# Designing a minibinder against a Legionella coiled-coil protein

The target is a coiled-coil protein from Legionella, or possibly one domain of it.

Target sequence: MDTNIELNAMNPSESRSNEEIGTTDEVVNATSEDVYKYQKISLLIPKLITTIEQIEMLDQNTEMNIELKKSRKRLASIVIDNTSPNAEDIKEFTDSLSSALYGLSTGMSLIDMRGMIPEKKNRAVDLFADISLIQEDIVKLAS

Starting binder: SPEELERLRQKYKEKYDAYEKYDNPVDYLREIGASPEYIKDFEENEDGPFKKARKENYEAREEYVKALEN

Predicted starting complex, target first:
């Protein structure tokens, strides 16, 4: 059965949540708590975009950069287009964010550090850690 | 203010769109046979349009985010 889709959709195992039937299909105004969560996540997404750009600048491999660019562009669209959240906008935001974060994980797995000089490798490790911390914060806010 | 926030969002969108025009041409340059060295120079030129657009996009994004925090 479809689950209620909320910010939990950013977790890989989620579709819409298992909640009462009427709740999942009803278009309602977002709660104050939901709006707060999305506002906080919206502040974290620009940090993620900046970190992705810095990784792209370390390695000019086009194949790895394609997936990172896709993720960065999706994240930028989410920030730019998020003007007035309602229940439908929150669902669309959640789905878009989950897709972007999945694409980001894919792009990060393609990065090949073996050919990097030590200074670039150390910076890449720091940027990976930064991304992981930001993603953790987003997942916590979304739960 | 809502008006200032919308102005900053539109400014960020404009700078993002401008950056995208330069960020996307790497595939075009490769398609027309530009050398890897030329593509690298285009991306790394300190006074070139690519780095300028990237910097302006970053600054507009930061300004908008700062306004969102208030």

Every structure here is computed rather than measured, as is every verdict on whether binding rises, falls or holds steady.

## Trial 1

Are the binder substitutions K13→Q, Y16→E and V65→F a predicted upgrade over the starting design?

Result: No, they are a large predicted downgrade, with no reliable bound structure. Originally, K13 and Y16 in helix 1 rest against target I80, Y16 also meets target A76, and V65 in helix 4 touches target P46. Glutamate may suit this nonpolar patch poorly, or phenylalanine may be too bulky. The starting design remains the current lead.

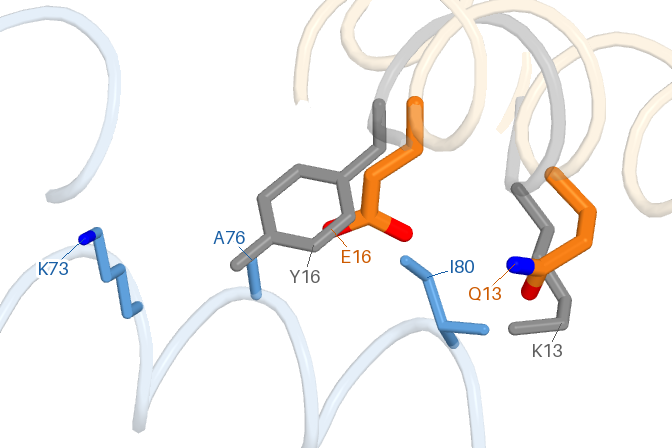
Y16→E and K13→Q overlaid on the earlier pose, with old side chains gray, new ones orange and target K73, A76 and I80 blue. The close-ups each come from a single predicted structure, whose polar contacts are dashed; the text counts only contacts that most of the models share.

## Trial 2

Is a variant with R9→L, Y19→F, L29→Y and R30→F predicted to bind more strongly?

Result: Yes, it appears to, and all four substitutions enter the current lead. In helix 1, L9 keeps arginine's contact with target T83 but loses its hydrogen bond to the target I80 backbone, while F19 only grazes target R72. In helix 2, position 30 gives up target T62, and position 29 still has no lasting partner.

These contacts do not explain the gain, but changes elsewhere might. Binder E69 forms a salt bridge with target K47, and binder D23 gains a backbone hydrogen bond to target K73 while escaping the like charge of target E56.

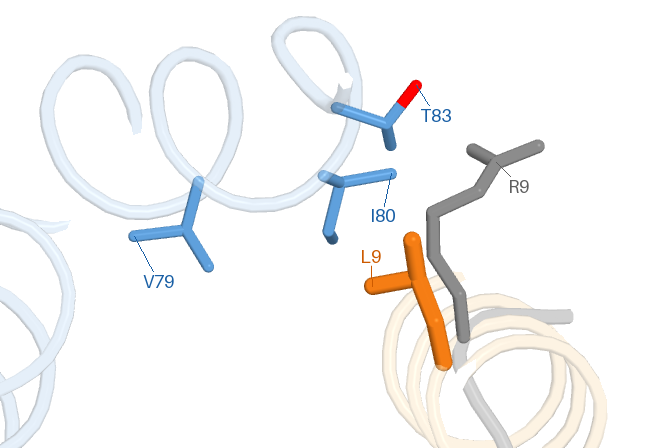
R9→L beside target V79, I80 and T83.

## Trial 3

Should we expect L9→V, K13→P and L68→F to leave binding intact, or change it?

Result: Expect a change much for the worse, with no dependable pose. In the current lead, these positions touch target T83, I80 and L43, respectively. Proline is a plausible culprit because it lacks the backbone NH that helix 1 needs, but its effect is not isolated.

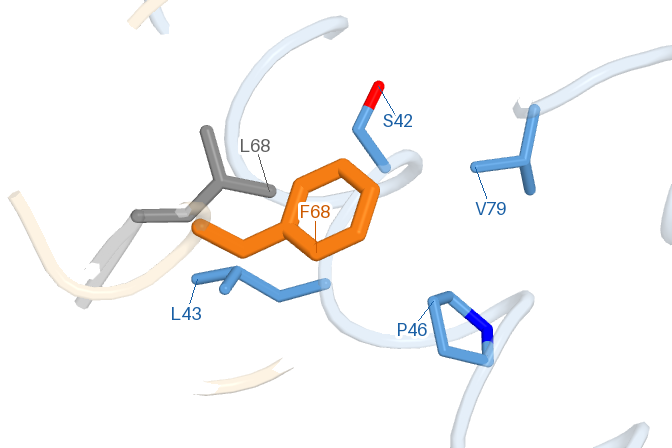
L68→F overlaid on the earlier pose, near target S42, L43, P46 and V79.

## Trial 4

Should we prioritize D23→E, Y64→L and L68→A when choosing binders to make?

Result: No, predicted binding falls sharply. Loop residue D23 pairs with target K69 and R72, whereas the longer glutamate pairs with target R72 and K73 and loses the backbone hydrogen bond. In helix 4, position 64 trades a glancing contact with target V79 for one with P46, and A68 still reaches target L43.

The binder shifts, gaining contacts with target V79 and K47 but losing its E20 salt bridge to target K73 and its L9 contact with target T83. Preserving charge may not be enough when reach changes.

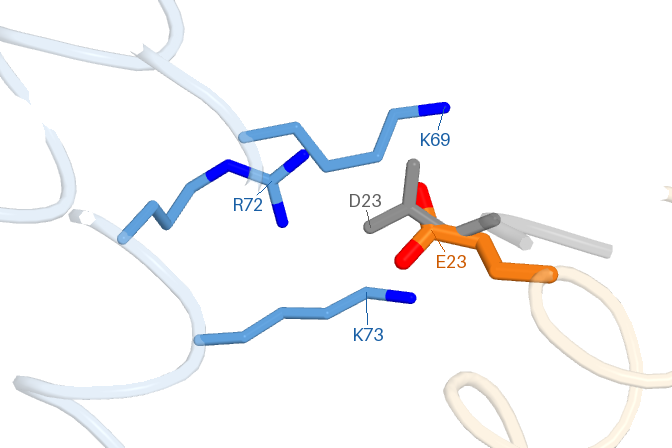
D23→E beside target K69, R72 and K73.

## Trial 5

Are F19→Q, N57→I and L68→Y a predicted upgrade over the current lead?

Result: No, they are a steep predicted downgrade and cannot be placed with confidence. Binder F19 and N57 only skim target R72 and E53, while L68 sits against target L43. Tyrosine, phenylalanine and alanine at 68 have now all accompanied losses, so leucine's size may matter.

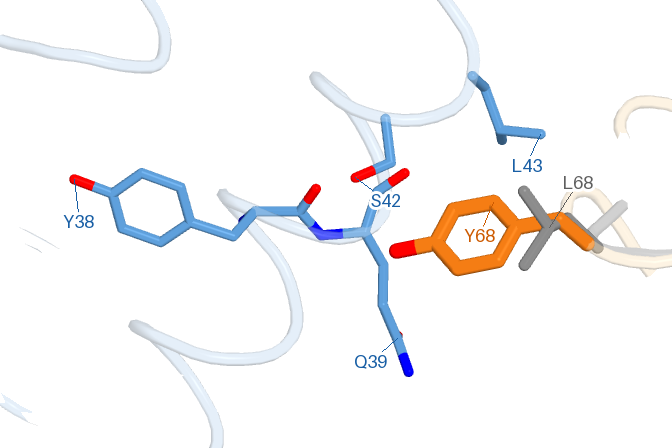
L68→Y overlaid on the earlier pose, near target Y38, Q39, S42 and L43.

## Trial 6

Is a variant with L8→A, E62→Q and V65→I predicted to bind more strongly?

Result: Yes, it appears stronger, and the current lead takes on all three. In helix 4, E62 only brushed target T50, but Q62 hydrogen-bonds to it; an amide can donate a hydrogen bond as well as accept one. Isoleucine, one carbon larger than valine, keeps target P46 and also reaches K47. Position 8 stays out of contact.

Binder R54 and Y64 also settle against target E53 and P46, respectively. A closer fit along helix 4 is the likely explanation, though no single substitution can take the credit.

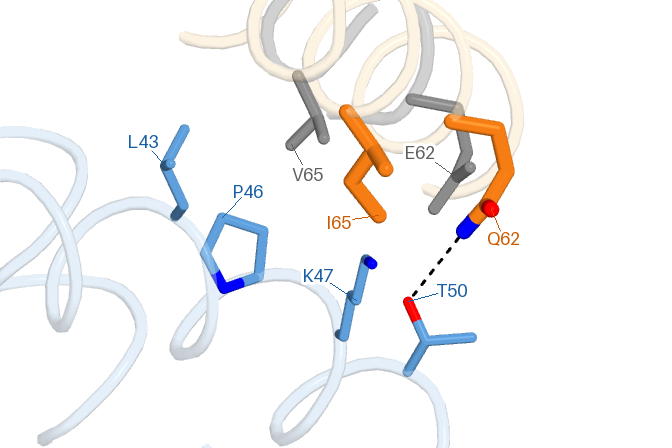
V65→I and E62→Q beside target L43, P46, K47 and T50.

## Trial 7

Should we expect K13→I, A18→V, E43→M and Y64→F to preserve binding, or alter it?

Result: Expect it to worsen greatly, with no trustworthy complex. The substitutions disturb K13 on target I80 and Y64 on target P46, whereas A18 has no steady partner and E43 hardly reaches target K69. Isoleucine and valine, both branched near the backbone, favor helices less than the residues they replace, which may contribute.

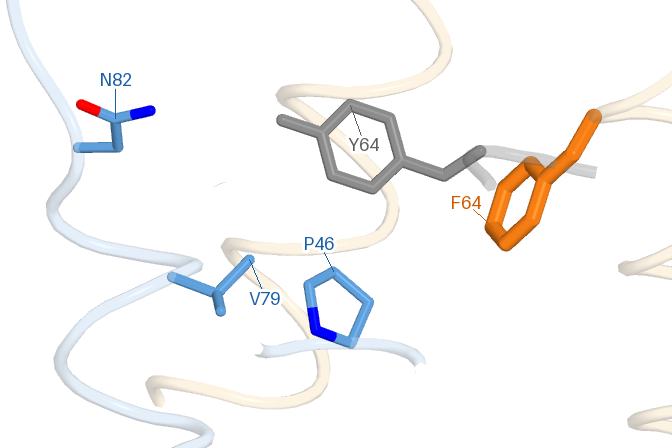
Y64→F overlaid on the earlier pose, near target P46, V79 and N82.

## Trial 8

Does a binder with Y16→M, F19→K and R54→M deserve priority?

Result: No, computed binding drops steeply and the pose becomes uncertain. The variant removes Y16's ring from target A76 and I80, and R54's positive charge from beside target E53 and M57. It also puts lysine where F19 grazed target E53 and R72. Methionine is nonpolar, but may replace neither a flat ring nor a charge.

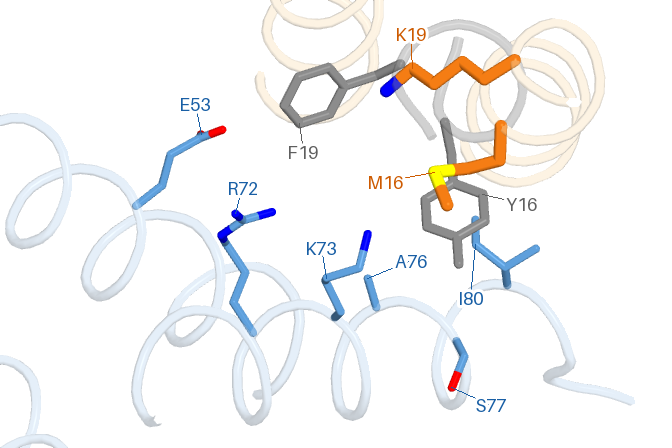
Y16→M and F19→K overlaid on the earlier pose, near target E53, R72, A76 and I80.

## Trial 9

Do K13→M, K40→Q, E44→D and Y58→R amount to a predicted upgrade?

Result: No, they are a major predicted downgrade, without a convincing pose. In helix 3 of the current lead, K40 forms a salt bridge with target D59, and E44 lies near that same acid. The substitutions remove the favorable charge and keep the unfavorable one, a possible reason for the loss. They also replace Y58 against target T50 and K13 against target I80.

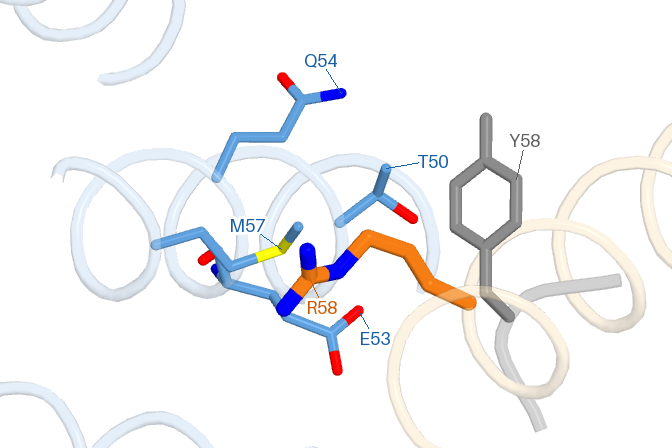
Y58→R overlaid on the earlier pose, near target T50, E53, Q54 and M57.

## Trial 10

Is a variant with E43→M, K51→V and E56→A predicted to bind more strongly?

Result: No, it appears comparable, and the current lead stays. Binder positions 51 and 56 have no steady partners before or after. E43 only skimmed target K69, while M43 lies against target Q60 and makes a backbone hydrogen bond to it.

The repulsion between binder E44 and target D59 disappears, but so do binder V26's contact with target I66 and binder N24's backbone hydrogen bond to target K69. Gains and losses may cancel.

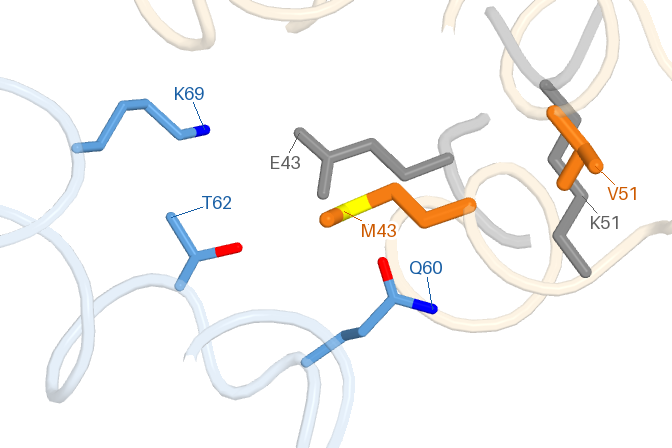
E43→M and K51→V, with target Q60, T62 and K69.

## Trial 11

Should we expect P2→Q, E6→A and Q10→K to leave binding intact, or change it?

Result: Expect it to stay essentially intact, and the current lead is kept. These helix 1 positions make no lasting target contact in either form, which probably explains the tolerance. Binder K40 loses its salt bridge to target D59, suggesting that this pair is dispensable.

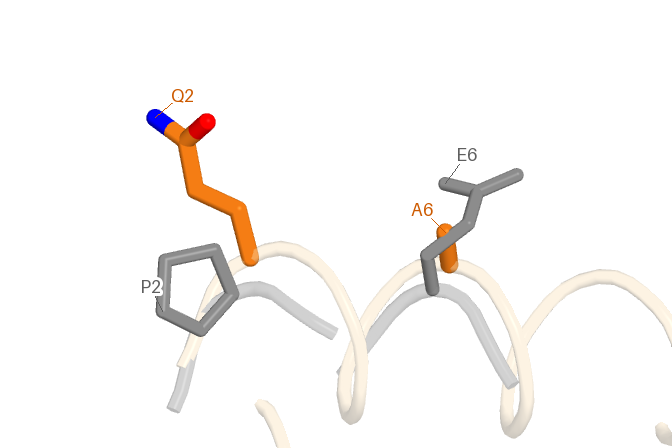
P2→Q and E6→A, with no target residue near enough to draw.

## Trial 12

Should we put K13→T, K21→Y, E56→A and Q62→M high on the list to make?

Result: No, predicted binding falls a long way, and no reliable pose emerges. K21 is out of contact, and E56→A was tolerated in trial 10. Suspicion therefore falls on K13, whose long chain meets target I80, and on Q62, whose hydrogen bond to target T50 methionine is ill-equipped to replace.

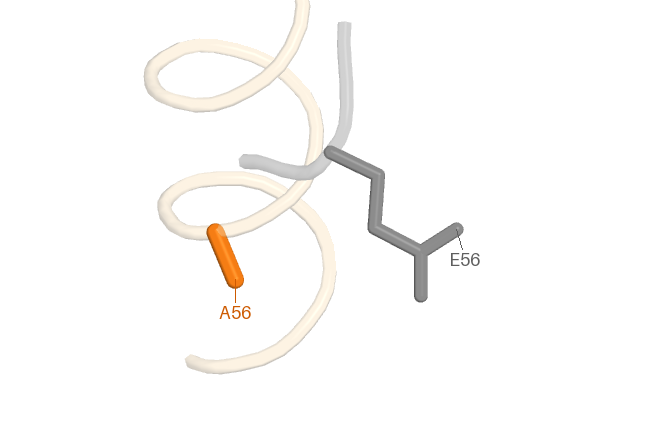
E56→A overlaid on the earlier pose, with no target residue in drawing range.

## Trial 13

Would Y12→V, V26→Q and R54→W be a predicted upgrade on the current lead?

Result: No, they are a severe predicted downgrade, leaving the binder's placement unresolved. Valine shortens Y12's reach toward target I80, glutamine puts a polar group where V26 meets target I66, and tryptophan brings uncharged bulk to target E53 and M57. Any of these could spoil the fit.

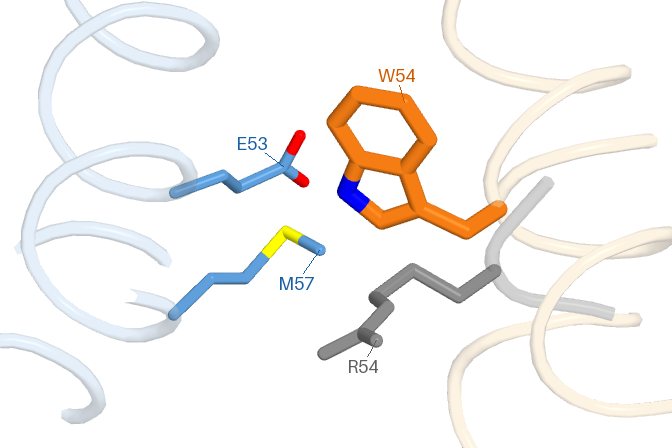
R54→W with target E53 and M57.

## Trial 14

Is a variant with Y12→R, R54→Q and R61→K predicted to bind more strongly?

Result: No, it appears far weaker and has no credible pose. R61 in helix 4 lies against target P46 and I49, hydrogen-bonds to T50 and forms a salt bridge with E53. Lysine keeps the charge but lacks the broad guanidinium group that may let arginine do all this at once. Losing Y12's ring at target I80 or R54's charge near target E53 could also hurt.

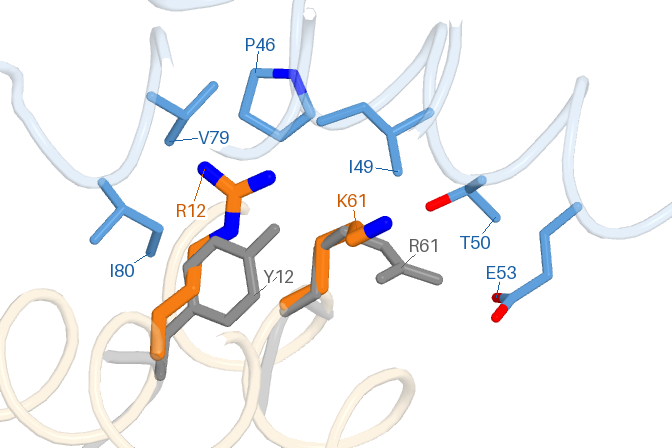
R61→K and Y12→R overlaid on the earlier pose, near target P46, I49, T50, E53 and I80.

## Trial 15

Should we expect binding to hold or change with V26→Y, E44→L, R61→Q and E69→T?

Result: Expect a large change for the worse, with the pose in doubt. Neutral residues at 61 and 69 cannot keep the salt bridges to target E53 and K47, and tyrosine may crowd target I66. Removing E44's charge near target D59 does not appear to compensate.

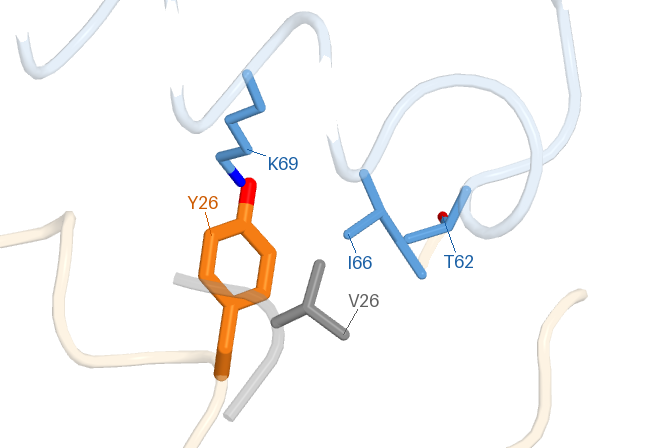
V26→Y overlaid on the earlier pose, near target T62, I66 and K69.

## Trial 16

Should we prioritize Y16→F, N24→S and Q62→E?

Result: No, predicted binding falls markedly. F16 still covers target A76 and I80, but S24 loses the loop's backbone hydrogen bond to target K69 and only grazes K73. Returning to E62 forfeits the hydrogen bond to target T50. Binder D23, V26 and K40 also lose their links to target K73, I66 and D59, respectively. These losses suggest that positions 24 and 62 matter more here than the missing tyrosine hydroxyl.

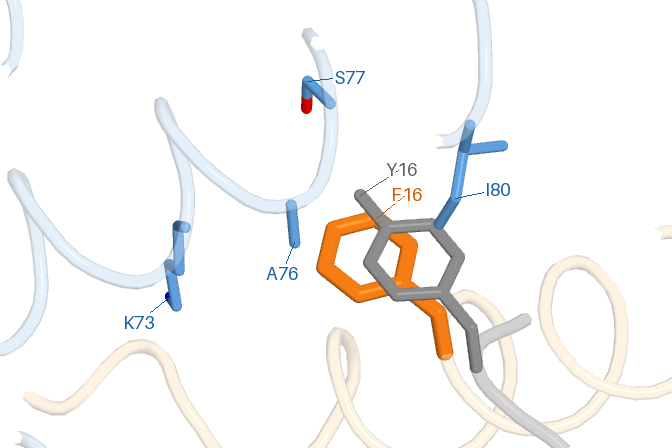
Y16→F beside target K73, A76, S77 and I80.

## Trial 17

Are Y16→F, N24→S, E43→D and R61→Y a predicted upgrade?

Result: No, they are a large predicted downgrade, with no dependable bound structure. The first two still allowed a pose in trial 16, and E43 scarcely reaches target K69. That points tentatively to position 61, where tyrosine cannot form arginine's salt bridge with target E53.

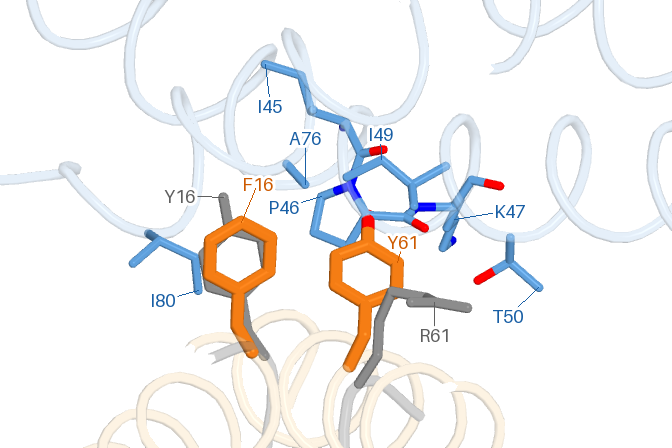
R61→Y and Y16→F overlaid on the earlier pose, near target P46, I49, T50, A76 and I80.

## Trial 18

Is a variant with L9→F, R54→K, L68→M and E69→S predicted to bind more strongly?

Result: No, it appears much weaker and cannot be placed reliably. L9 only brushes target V79, but the others belong to helix 4's contact face. Serine cannot keep the salt bridge to target K47, flexible methionine may fit target L43 less well, and lysine may not reproduce R54's fit against target E53 and M57 despite sharing its charge.

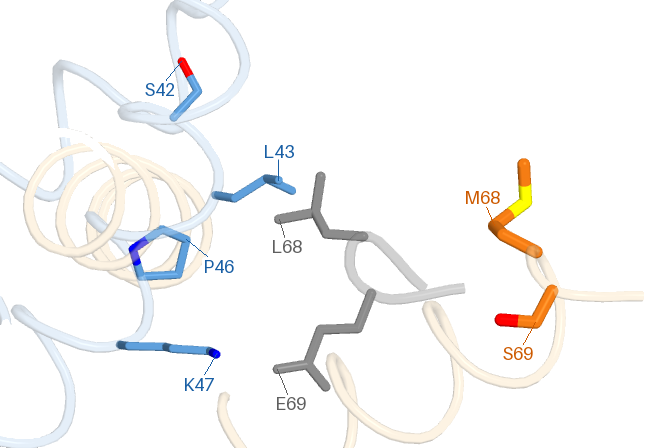
L68→M and E69→S overlaid on the earlier pose, near target S42, L43, P46 and K47.

## What the target favors

The best design comes from trial 6 and carries L8→A, R9→L, Y19→F, L29→Y, R30→F, E62→Q and V65→I. It has a confidently modelled interface and is predicted to bind far better than the start.

Final binder: SPEELERALQKYKEKYDAFEKYDNPVDYYFEIGASPEYIKDFEENEDGPFKKARKENYEARQEYIKALEN

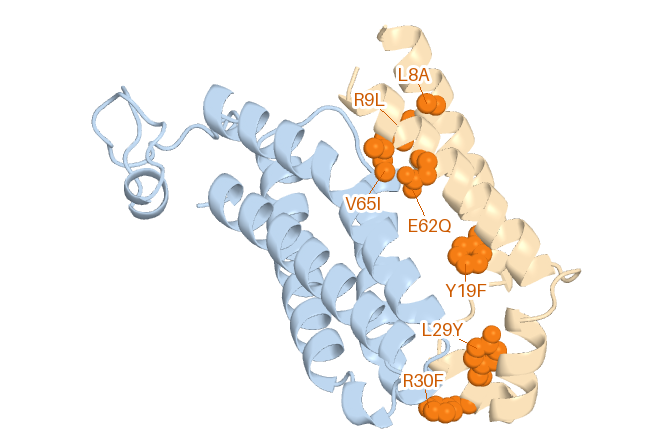
The final complex, with the target pale blue, the binder pale orange and side chains that differ from the start as orange spheres.

Because substitutions come in groups, preferences at single positions remain inferences. On binder helix 4, the predictions favor arginines at 54 and 61 near target E53, tyrosine at 58 and glutamine at 62 against target T50, and an acid at 69 facing target K47. Y64, I65 and L68 supply nonpolar surface for target P46 and L43.

On helix 1, they favor rings at 12 and 16 and lysine at 13 around target A76 and I80. Binder E20, D23 and N24 complement the basic patch of target K69, R72 and K73, while the compact V26 suits target I66.

Binder positions 2, 6, 10, 43, 51 and 56 appear to leave room for change. The predictions argue against replacing K13, R54, R61 or L68, and against assuming that a side chain of the same charge will do the same job.